# Mutating an antibody Fv against a putative pterin-4-alpha-carbinolamine dehydratase

The target is a bacterial protein annotated as a putative pterin-4-alpha-carbinolamine dehydratase. The site spans a strand, the loop and helix that follow it, and the end of the C-terminal helix.

Target sequence: MATLTQEKCSACNKQSQPANAEEIAELKPQIPEWNLIEVEGEPRLQRTYAFKNFKEALAFTNQIGHLAEAEGHHPALLTEWGKVTVTWWTHTISALHRNDFIMAAKTDEIASSAN

Starting Fv: VH: EVQLVESGGGLVQPGGSLRLSCAASGFTFSYAWMNWVRQAPGKGLEWVGEIDNEGADSTTHYAESVKGRFTISRDDSKNSLYLQMNSLKTEDTAVYYCARDQRVLPLNPNYPLKPAPWGQGTTVTVSS VL: DIVMTQTPLSLSVTPGQPASISCKSSQSLVTGNGYNMLNWVLQKPGQSPQRLIYEASNRYSGVPDRFSGSGSGTDFTLKISRVEAEDVGVYYCMQNLEYLTFGQGTKLEIK

Folding the sequences together gives this model.
Amino acid sequence: MATLTQEKCSACNKQSQPANAEEIAELKPQIPEWNLIEVEGEPRLQRTYAFKNFKEALAFTNQIGHLAEAEGHHPALLTEWGKVTVTWWTHTISALHRNDFIMAAKTDEIASSAN
Amino acid sequence: EVQLVESGGGLVQPGGSLRLSCAASGFTFSYAWMNWVRQAPGKGLEWVGEIDNEGADSTTHYAESVKGRFTISRDDSKNSLYLQMNSLKTEDTAVYYCARDQRVLPLNPNYPLKPAPWGQGTTVTVSS
Amino acid sequence: DIVMTQTPLSLSVTPGQPASISCKSSQSLVTGNGYNMLNWVLQKPGQSPQRLIYEASNRYSGVPDRFSGSGSGTDFTLKISRVEAEDVGVYYCMQNLEYLTFGQGTKLEIK
């Protein structure tokens, strides 16, 4: 099984298949610190990262932004003094897609490489 | 698997110059905040300076004792950190280490940080 | 600049006995969001430094639970509940709130 951080996002449209319960059960343990949440009926992956100041929170936000552009899959980013909340979901299918798990794992890799 | 390897140390006379390198592997170097730390013979650890990661525009900061004489740079395409040392003094004699610094504060105690290793260091000797 | 002061500078300990090292900073090491930016590092003889404790009290993965850190603000303590032969070396506290600053080091020896 390939690790999520080594995968690339695939193209996604309205006909794309959501991650099913079996796939989620396989993928979620690879990103254990991410929360599976629901917002207005849509499932999302969300994690909050803490920092000692705004400068470092912004640097982290910038790195995620660069990742999102390179992969063609984009998150919600909330940058505050001393924390960044990152949310991944696939809007076009109103569900989670494998891409969201790929991007969550790559987001964790940014954090681990900064430490 | 994370590795940092310093090189470029040697014997140099006061007033001379030397360039140190730090080769990084096992992590994405452009995400890392990097430091140089030195240790004079028989003495404690002393911070030399830092360079911010790519997301913070690779800005540099230096200890007062080396400001104006030392320059830190990085080449993220080569996973390499550099220390250019000019106008060397006998007080600069030390083992020089490169190291990552912690920037993400973990919120969950069930997932402790893995310790980023220090390199083995490279020895700089400044003497007549 | 933040100054870090360690006491004692040298300890000689019988194996199996506890050890305690104090570290004081010239300024509070607490971030605006409540984190204590104080670390403990060990340098064993002939080796590079290795990380023990981050954020005052958190052990890095793989660090034995006989090591514990405590304190906040300006006063911090590293304790070893039962010293073993492999624990010999120089212990440094290090702040990473504003750049890095190290204490002078505490040399731990076995009696």
């Amino acid at each position: 099984m390939a690790t999520l951080t080594q995968e690339k996002c695939s193209a996604c449209n309205k006909q794309s298949q959501p991650a099913n319960a079996e796939e989620i059960a396989e993928l979620k343990p690879q990103i254990p610190e991410w929360n599976l949440i629901e917002v207005e009926g849509e499932p999302r992956l969300q994690r909050t990262y803490a920092f000692k100041n705004f400068k470092e929170a912004l640097a982290f936000t910038n790195q995620i932004g660069h990742l999102a552009e390179a992969e063609g899959h984009h998150p919600a980013l909330l940058t505050e003094w001393g924390k960044v909340t990152v949310t991944w979901w696939t809007h076009t299918i109103s569900a989670l897609h494998r891409n969201d798990f790929i991007m969550a794992a790559k987001t964790d890799e940014i954090a681990s490489s900064a430490n | 698997e994370v590795q940092l390897v310093e090189s470029g140390g040697g014997l140099v006379q006061p007033g001379g110059s030397l360039r140190l390198s730090c080769a990084a592997s096992g992590f994405t170097f452009s995400y890392a905040w990097m430091n140089w730390v030195r240790q004079a013979p028989g003495k404690g650890l002393e911070w030399v300076g830092e360079i911010d990661n790519e997301g913070a525009d690779s800005t540099t900061h230096y200890a007062e004792s080396v400001k104006g004489r030392f320059t830190i740079s990085r080449d993220d395409s080569k996973n390499s950190l550099y220390l250019q040392m000019n106008s060397l003094k006998t007080e600069d004699t030390a083992v020089y280490y490169c190291a990552r610094d912690q920037r993400v504060l973990p919120l969950n105690p069930n997932y402790p940080l893995k310790p980023a290793p220090w390199g083995q260091g490279t020895t700089v000797t400044v003497s007549s | 600049d933040i100054v870090m002061t360690q006491t004692p500078l040298s300890l000689s300990v019988t194996p199996g006995q506890p050890a305690s090292i104090s570290c004081k900073s010239s300024q509070s090491l607490v971030t605006g969001n409540g984190y204590n930016m104080l670390n403990w590092v060990l340098q064993k003889p002939g080796q590079s430094p290795q990380r023990l404790i981050y954020e005052a009290s958190n052990r890095y993965s793989g660090v034995p639970d006989r090591f514990s850190g405590s304190g906040s603000g300006t006063d911090f303590t590293l304790k070893i509940s039962r010293v073993e032969a492999e624990d010999v070396g120089v212990y440094y506290c290090m702040q990473n709130l504003e750049y890095l600053t190290f204490g002078q080091g505490t040399k731990l020896e076995i009696k």

Every structure and outcome here is a prediction, with no measured affinity behind it. Binder residues carry H: for the heavy chain or L: for the light chain, and target residues have no prefix. Numbering is sequential along each chain rather than by an antibody scheme. Each trial is made on, and compared with, the incumbent, the best design so far.

## Around Lys52, Lys55 and Glu56

Trial 1, L:Met37Ile in CDR-L1, leaves the prediction about level, and the starting design remains the incumbent. Methionine and isoleucine both only graze Lys52. Elsewhere, H:Tyr31 shifts from Ser113 to Glu109, and H:Arg100 loses its contacts with Ser113 and Asn115, with no clear net effect.

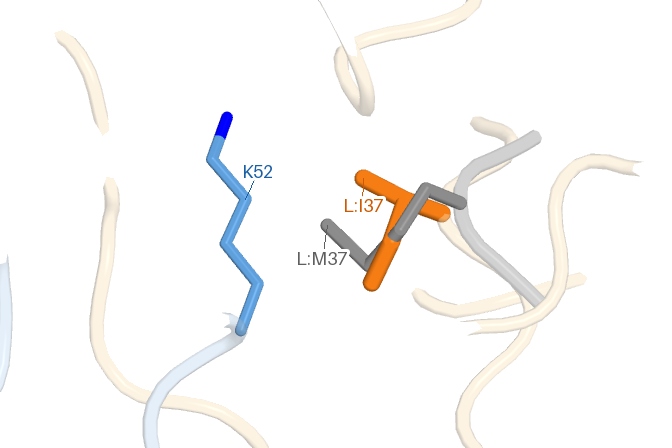
L:Met37Ile beside Lys52, with the old side chain in gray, the new one in orange and the target in blue. Throughout, dashed lines are the polar contacts of just the one model drawn; the text follows the consensus of the predictions, so the two can differ.

Trial 2, H:Asp52Gln in CDR-H2, is disfavored by the calculation and dropped. The aspartate forms a salt bridge with Lys55, whereas the neutral glutamine hardly meets it. Nearby hydrogen bonds from H:Glu54 to Gln63 and from the H:Gly55 backbone to Asn62 also disappear. The charge pair probably helps seat this loop against the helix.

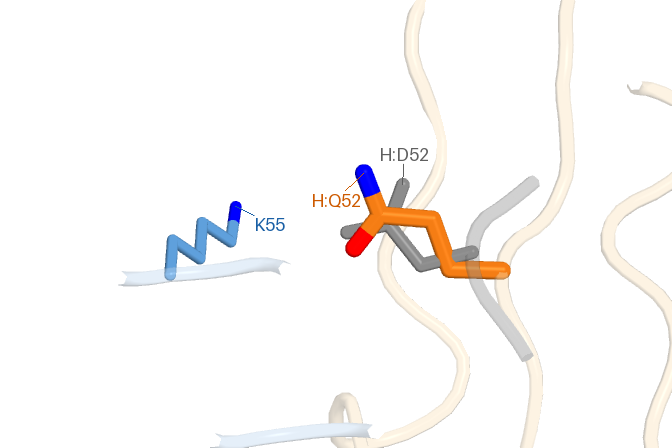
H:Asp52Gln next to Lys55.

Trial 3 tests L:Met37Phe, which comes out behind in the prediction. The ring rests against Lys52 more fully than methionine does, but H:Val104 loses its packing with Tyr49, Phe51 and Ala111. The extra bulk may displace CDR-H3, at a cost that new heavy-chain hydrogen bonds to Gln63 do not repay. Methionine stays.

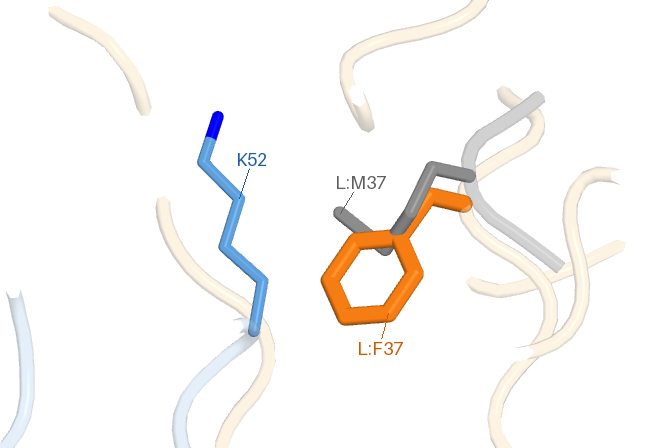
L:Met37Phe shown with Lys52.

In trial 4, H:Arg103Leu in CDR-H3 roughly ties with the incumbent and is not kept. Arginine makes a salt bridge with Glu56 but lies near the positive Lys52. Leucine removes both interactions, settles against Phe51, Glu56 and Ala114, and adds a backbone hydrogen bond with Ala114. Packing and relief of repulsion seem to offset the lost charge pair.

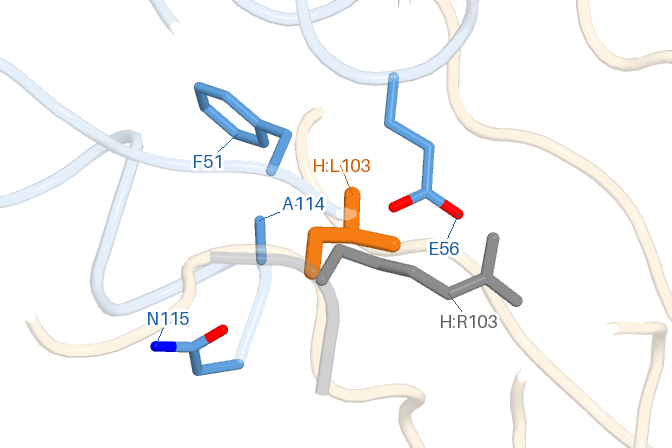
H:Arg103Leu among Phe51, Glu56, Ala114 and Asn115.

## CDR-H1 and the C-terminal helix

With H:Phe27Thr/H:Tyr31Arg in trial 5, the modelled interface deteriorates, and neither mutation is retained. H:Phe27 lies against Ser113, while threonine finds no steady partner. H:Tyr31 spans Gln63, Ile110 and Ser113; arginine keeps only Ile110 and adds a salt bridge to Glu109. H:Arg103 also loses its backbone hydrogen bond to Asn115. The new charge pair apparently cannot cover these losses, though the mutations cannot be judged separately.

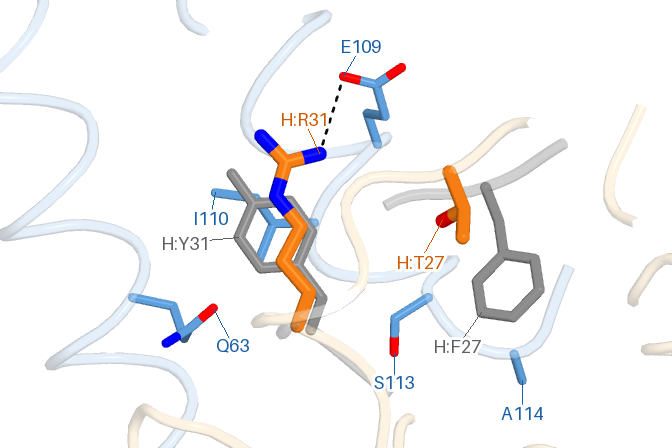
H:Phe27Thr/H:Tyr31Arg facing Gln63, Glu109, Ile110, Ser113 and Ala114.

Trial 6, H:Tyr31Gly/L:Leu97Asp, makes little difference to the calculation, so the incumbent stands. Glycine merely brushes Gln63 and Ile110, where tyrosine lies snugly. In CDR-L3, aspartate preserves the hydrogen bond to Lys52, which comes from the backbone. Contacts rearrange elsewhere, with H:Glu54 giving up its bond to Gln63 and reaching His66. The tyrosine ring appears dispensable, at least in this pairing.

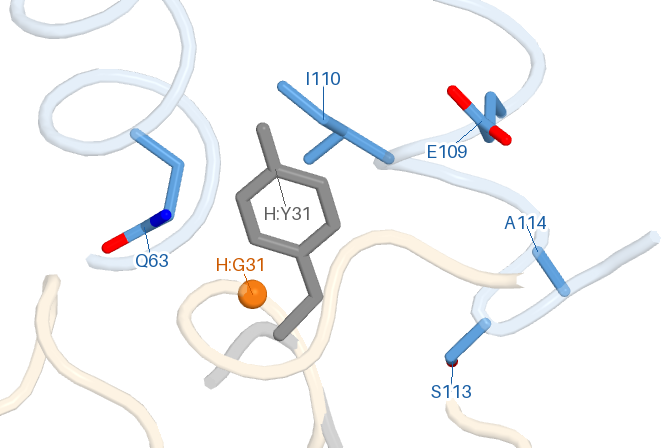
H:Tyr31Gly with Gln63, Glu109, Ile110, Ser113 and Ala114.

## CDR-H3 and the edges of the site

For trial 7, H:Leu105Val, the predicted result is essentially unchanged, and leucine stays. Valine retains the backbone-to-backbone hydrogen bond with Ala50 and the packing against Ala50 and Phe51, but falls short of Lys52. Main-chain pairing with the strand likely matters more here than side-chain length.

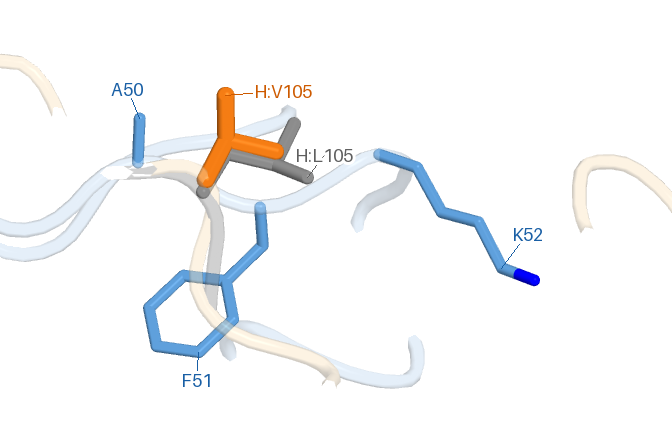
H:Leu105Val alongside Ala50, Phe51 and Lys52.

Trial 8, H:Pro112Lys in CDR-H3, is favored by the calculation and becomes the incumbent. Neither residue has a steady contact with the target. Around it, H:Tyr111 leaves Pro32 and Glu33, H:Asn108 gains packing and a hydrogen bond with Glu33, and H:Arg103 sits less closely against Glu56. Proline restricts the backbone, so replacing it may let the loop settle differently, although the added charge could also contribute.

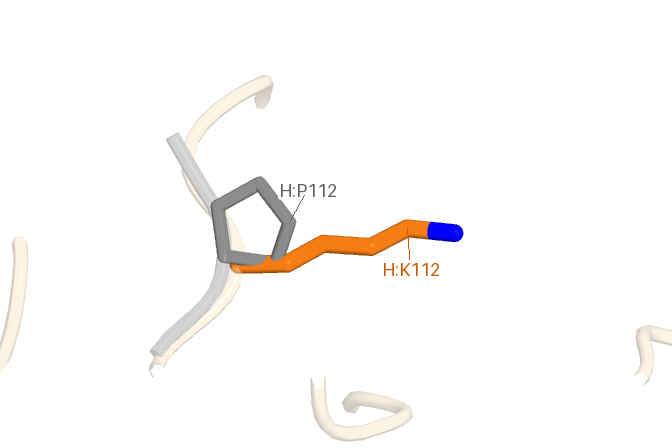
H:Pro112Lys, with no target residue near enough to draw.

Trial 9 combines H:Phe27Tyr/L:Asn96Gly and comes out behind in the prediction, so both are discarded. Tyrosine fails to keep the phenylalanine's contact with Ser113, while glycine in CDR-L3 maintains the backbone hydrogen bond to Lys52. Packing of H:Trp33 with Lys55 and of H:Val104 with Tyr49 is also lost. Either the added hydroxyl or a more flexible CDR-L3 could be responsible.

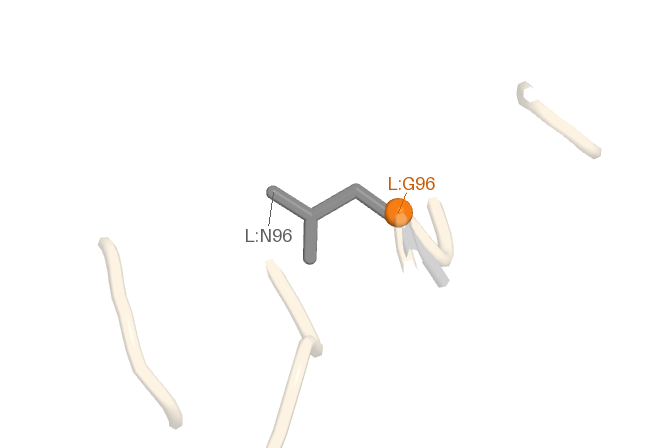
L:Asn96Gly, with no target residue close enough to appear.

With H:Ser30Arg/H:Asn108Asp in trial 10, the modelled interface improves, and both join H:Pro112Lys in the incumbent. In CDR-H1, arginine only skims Gln63, as serine does. In CDR-H3, aspartate replaces the hydrogen bond and packing at Glu33 with a close approach of like charges, which is normally unfavorable. These direct contacts do not explain the result. The benefit may be indirect: H:Thr28 gains a hydrogen bond to Glu109, H:Tyr31 leans on the same residue, and H:Trp33 exchanges Lys55 for Ala114. Neither mutation can be credited alone.

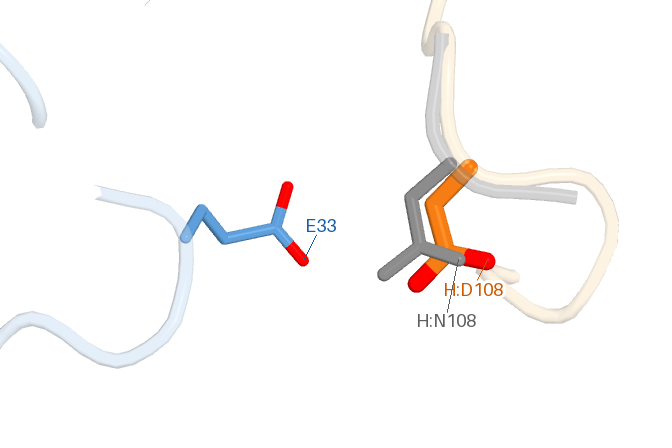
H:Asn108Asp near Glu33.

## The Lys52 loop and the adjoining helix

Trial 11 applies L:Met37Ile to this incumbent, and it is strongly disfavored by the calculation. Contact with Lys52 is marginal before and after. Farther away, the backbone hydrogen bonds from H:Thr28 to Ser113 and from H:Arg103 to Asn115 vanish, and H:Val104 leaves Tyr49. The mutation that is neutral in trial 1 is rejected here, perhaps because the altered heavy-chain loops accommodate a branched side chain less easily.

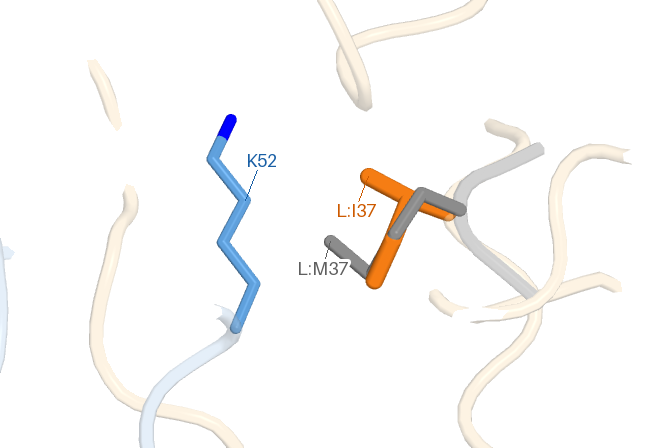
L:Met37Ile in the vicinity of Lys52.

Trial 12, H:Gly55Met in CDR-H2, comes out far behind in the prediction and is set aside. In the incumbent, the glycine backbone forms hydrogen bonds with Asn62 and Gln63. Methionine spreads across Ala59, Asn62, Gln63 and His66, but those bonds go, as do the ones from H:Glu54 to Gln63 and H:Thr28 to Glu109. Glycine probably permits a close approach to the helix that a long side chain prevents.

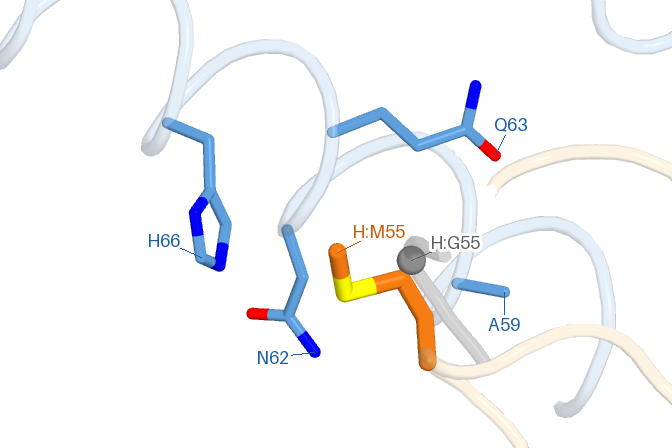
H:Gly55Met against Ala59, Asn62, Gln63 and His66.

## Along the strand from Thr48 to Ala50

In trial 13, H:Val104Gly is heavily disfavored, and valine stays. Valine nestles among Tyr49, Phe51 and Ala111, with its backbone bonded to Asn115. The variant cannot be placed reliably on the target, so its contacts are unknown. Removing a hydrophobic anchor while loosening CDR-H3 is a plausible cause.

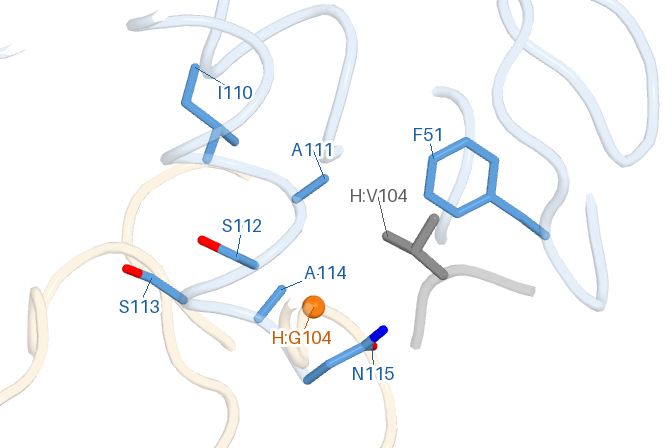
H:Val104Gly laid onto the incumbent's pose, with Phe51 and Ile110 through Asn115.

Trial 14 introduces H:Gln102Asn/H:Leu107His in CDR-H3, and the modelled interface deteriorates sharply. Asparagine, like glutamine, has only glancing contact with Ala114 and Asn115. Leucine covers Thr48 and Ala50, whereas histidine retains only Ala50. A polar ring may suit this strand poorly, but the shorter asparagine could also disturb the loop, and the modest contact changes do not fully explain so large a drop. Neither is kept.

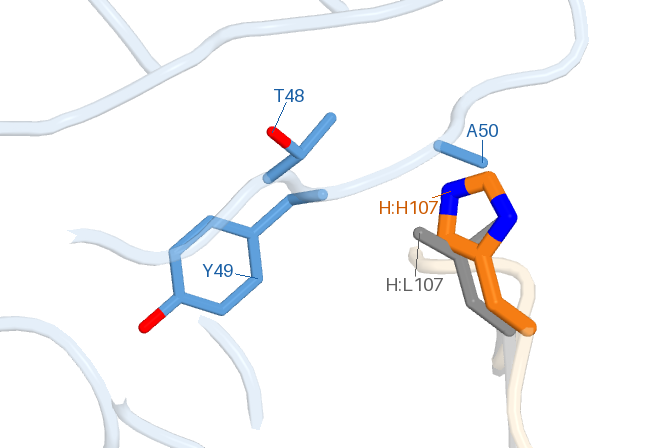
H:Leu107His over Thr48, Tyr49 and Ala50.

Trial 15, L:Tyr35Phe/L:Met37Ile in CDR-L1, falls far behind in the prediction and is not carried forward. Either aromatic ring lies against Ala50, and isoleucine now presses on Lys52, which methionine only grazes. H:Trp33 moves from Ala114 back to Lys55. Since L:Met37Ile alone causes a large decline on this incumbent, the trial does not show whether the tyrosine hydroxyl matters.

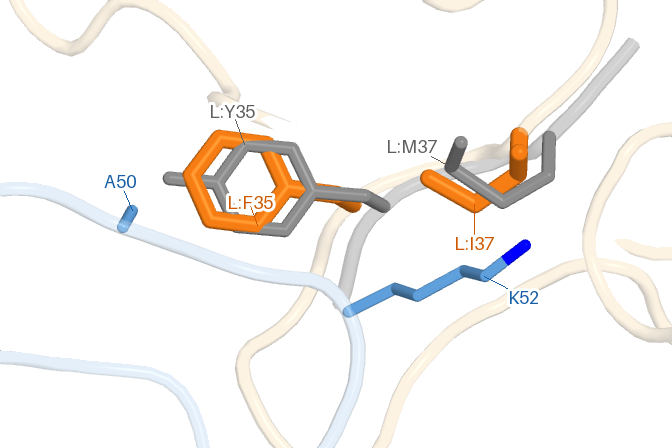
L:Tyr35Phe/L:Met37Ile with Ala50 and Lys52.

## Gln63, His66 and Lys52

Trial 16, H:Glu54Asn/L:Met37Glu, is disfavored by a wide margin, leaving the incumbent in place. H:Glu54 forms a hydrogen bond with Gln63 and lies along Gln63 and His66, while L:Met37 scarcely reaches Lys52. The calculation finds no trustworthy arrangement for the variant. Asparagine may be too short for the helix, or glutamate may be poorly tolerated in place of a nonpolar side chain; the pair does not separate these possibilities.

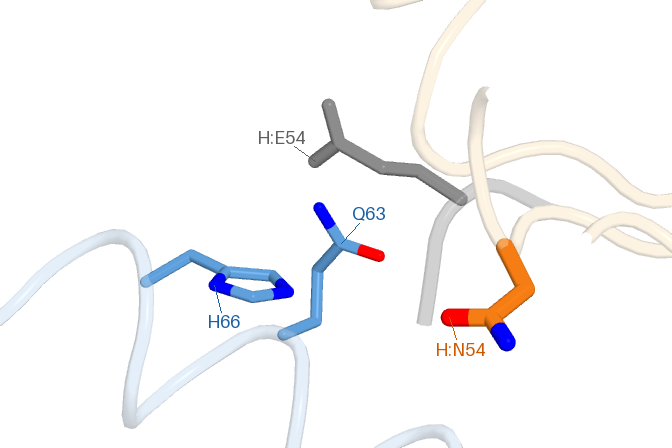
H:Glu54Asn superimposed on the incumbent's pose, with Gln63 and His66.

## The whole interface

The overall best design is the incumbent from trial 10, carrying H:Ser30Arg/H:Asn108Asp/H:Pro112Lys. It comes out far ahead of the start in the prediction, and its interface is modelled with confidence.

Final Fv: VH: EVQLVESGGGLVQPGGSLRLSCAASGFTFRYAWMNWVRQAPGKGLEWVGEIDNEGADSTTHYAESVKGRFTISRDDSKNSLYLQMNSLKTEDTAVYYCARDQRVLPLDPNYKLKPAPWGQGTTVTVSS VL: DIVMTQTPLSLSVTPGQPASISCKSSQSLVTGNGYNMLNWVLQKPGQSPQRLIYEASNRYSGVPDRFSGSGSGTDFTLKISRVEAEDVGVYYCMQNLEYLTFGQGTKLEIK

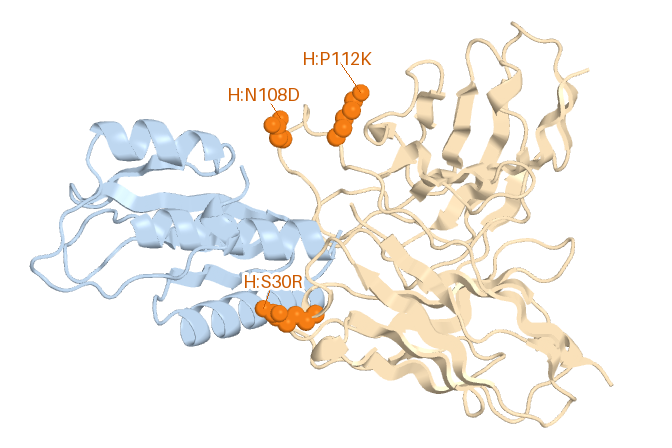
The final complex, with the target in pale blue, the binder in pale orange and side chains that differ from the start as orange spheres.

The predictions favor aliphatic CDR-H3 side chains along the target's strand: valine at H:104 among Tyr49, Phe51 and Ala111, leucine or valine at H:105 with its backbone paired to Ala50, and probably leucine at H:107. Against the adjoining helix, they favor an acid at H:52 for Lys55 and glycine at H:55 for backbone bonds to Asn62 and Gln63. Keeping H:Glu54 and H:Phe27 looks prudent, though both are tested only in pairs. H:103 accepts either arginine's salt bridge or leucine's packing, and CDR-L3 holds Lys52 through its backbone.

The computed gains come from the margins, with lysine at H:112 and the combination of arginine at H:30 and aspartate at H:108, apparently by adjusting how other residues meet the target. The predictions argue against stripping the H:104 side chain, neutralizing H:52, adding bulk at H:55 or replacing L:Met37, which is sensitive despite its slight contact with the target.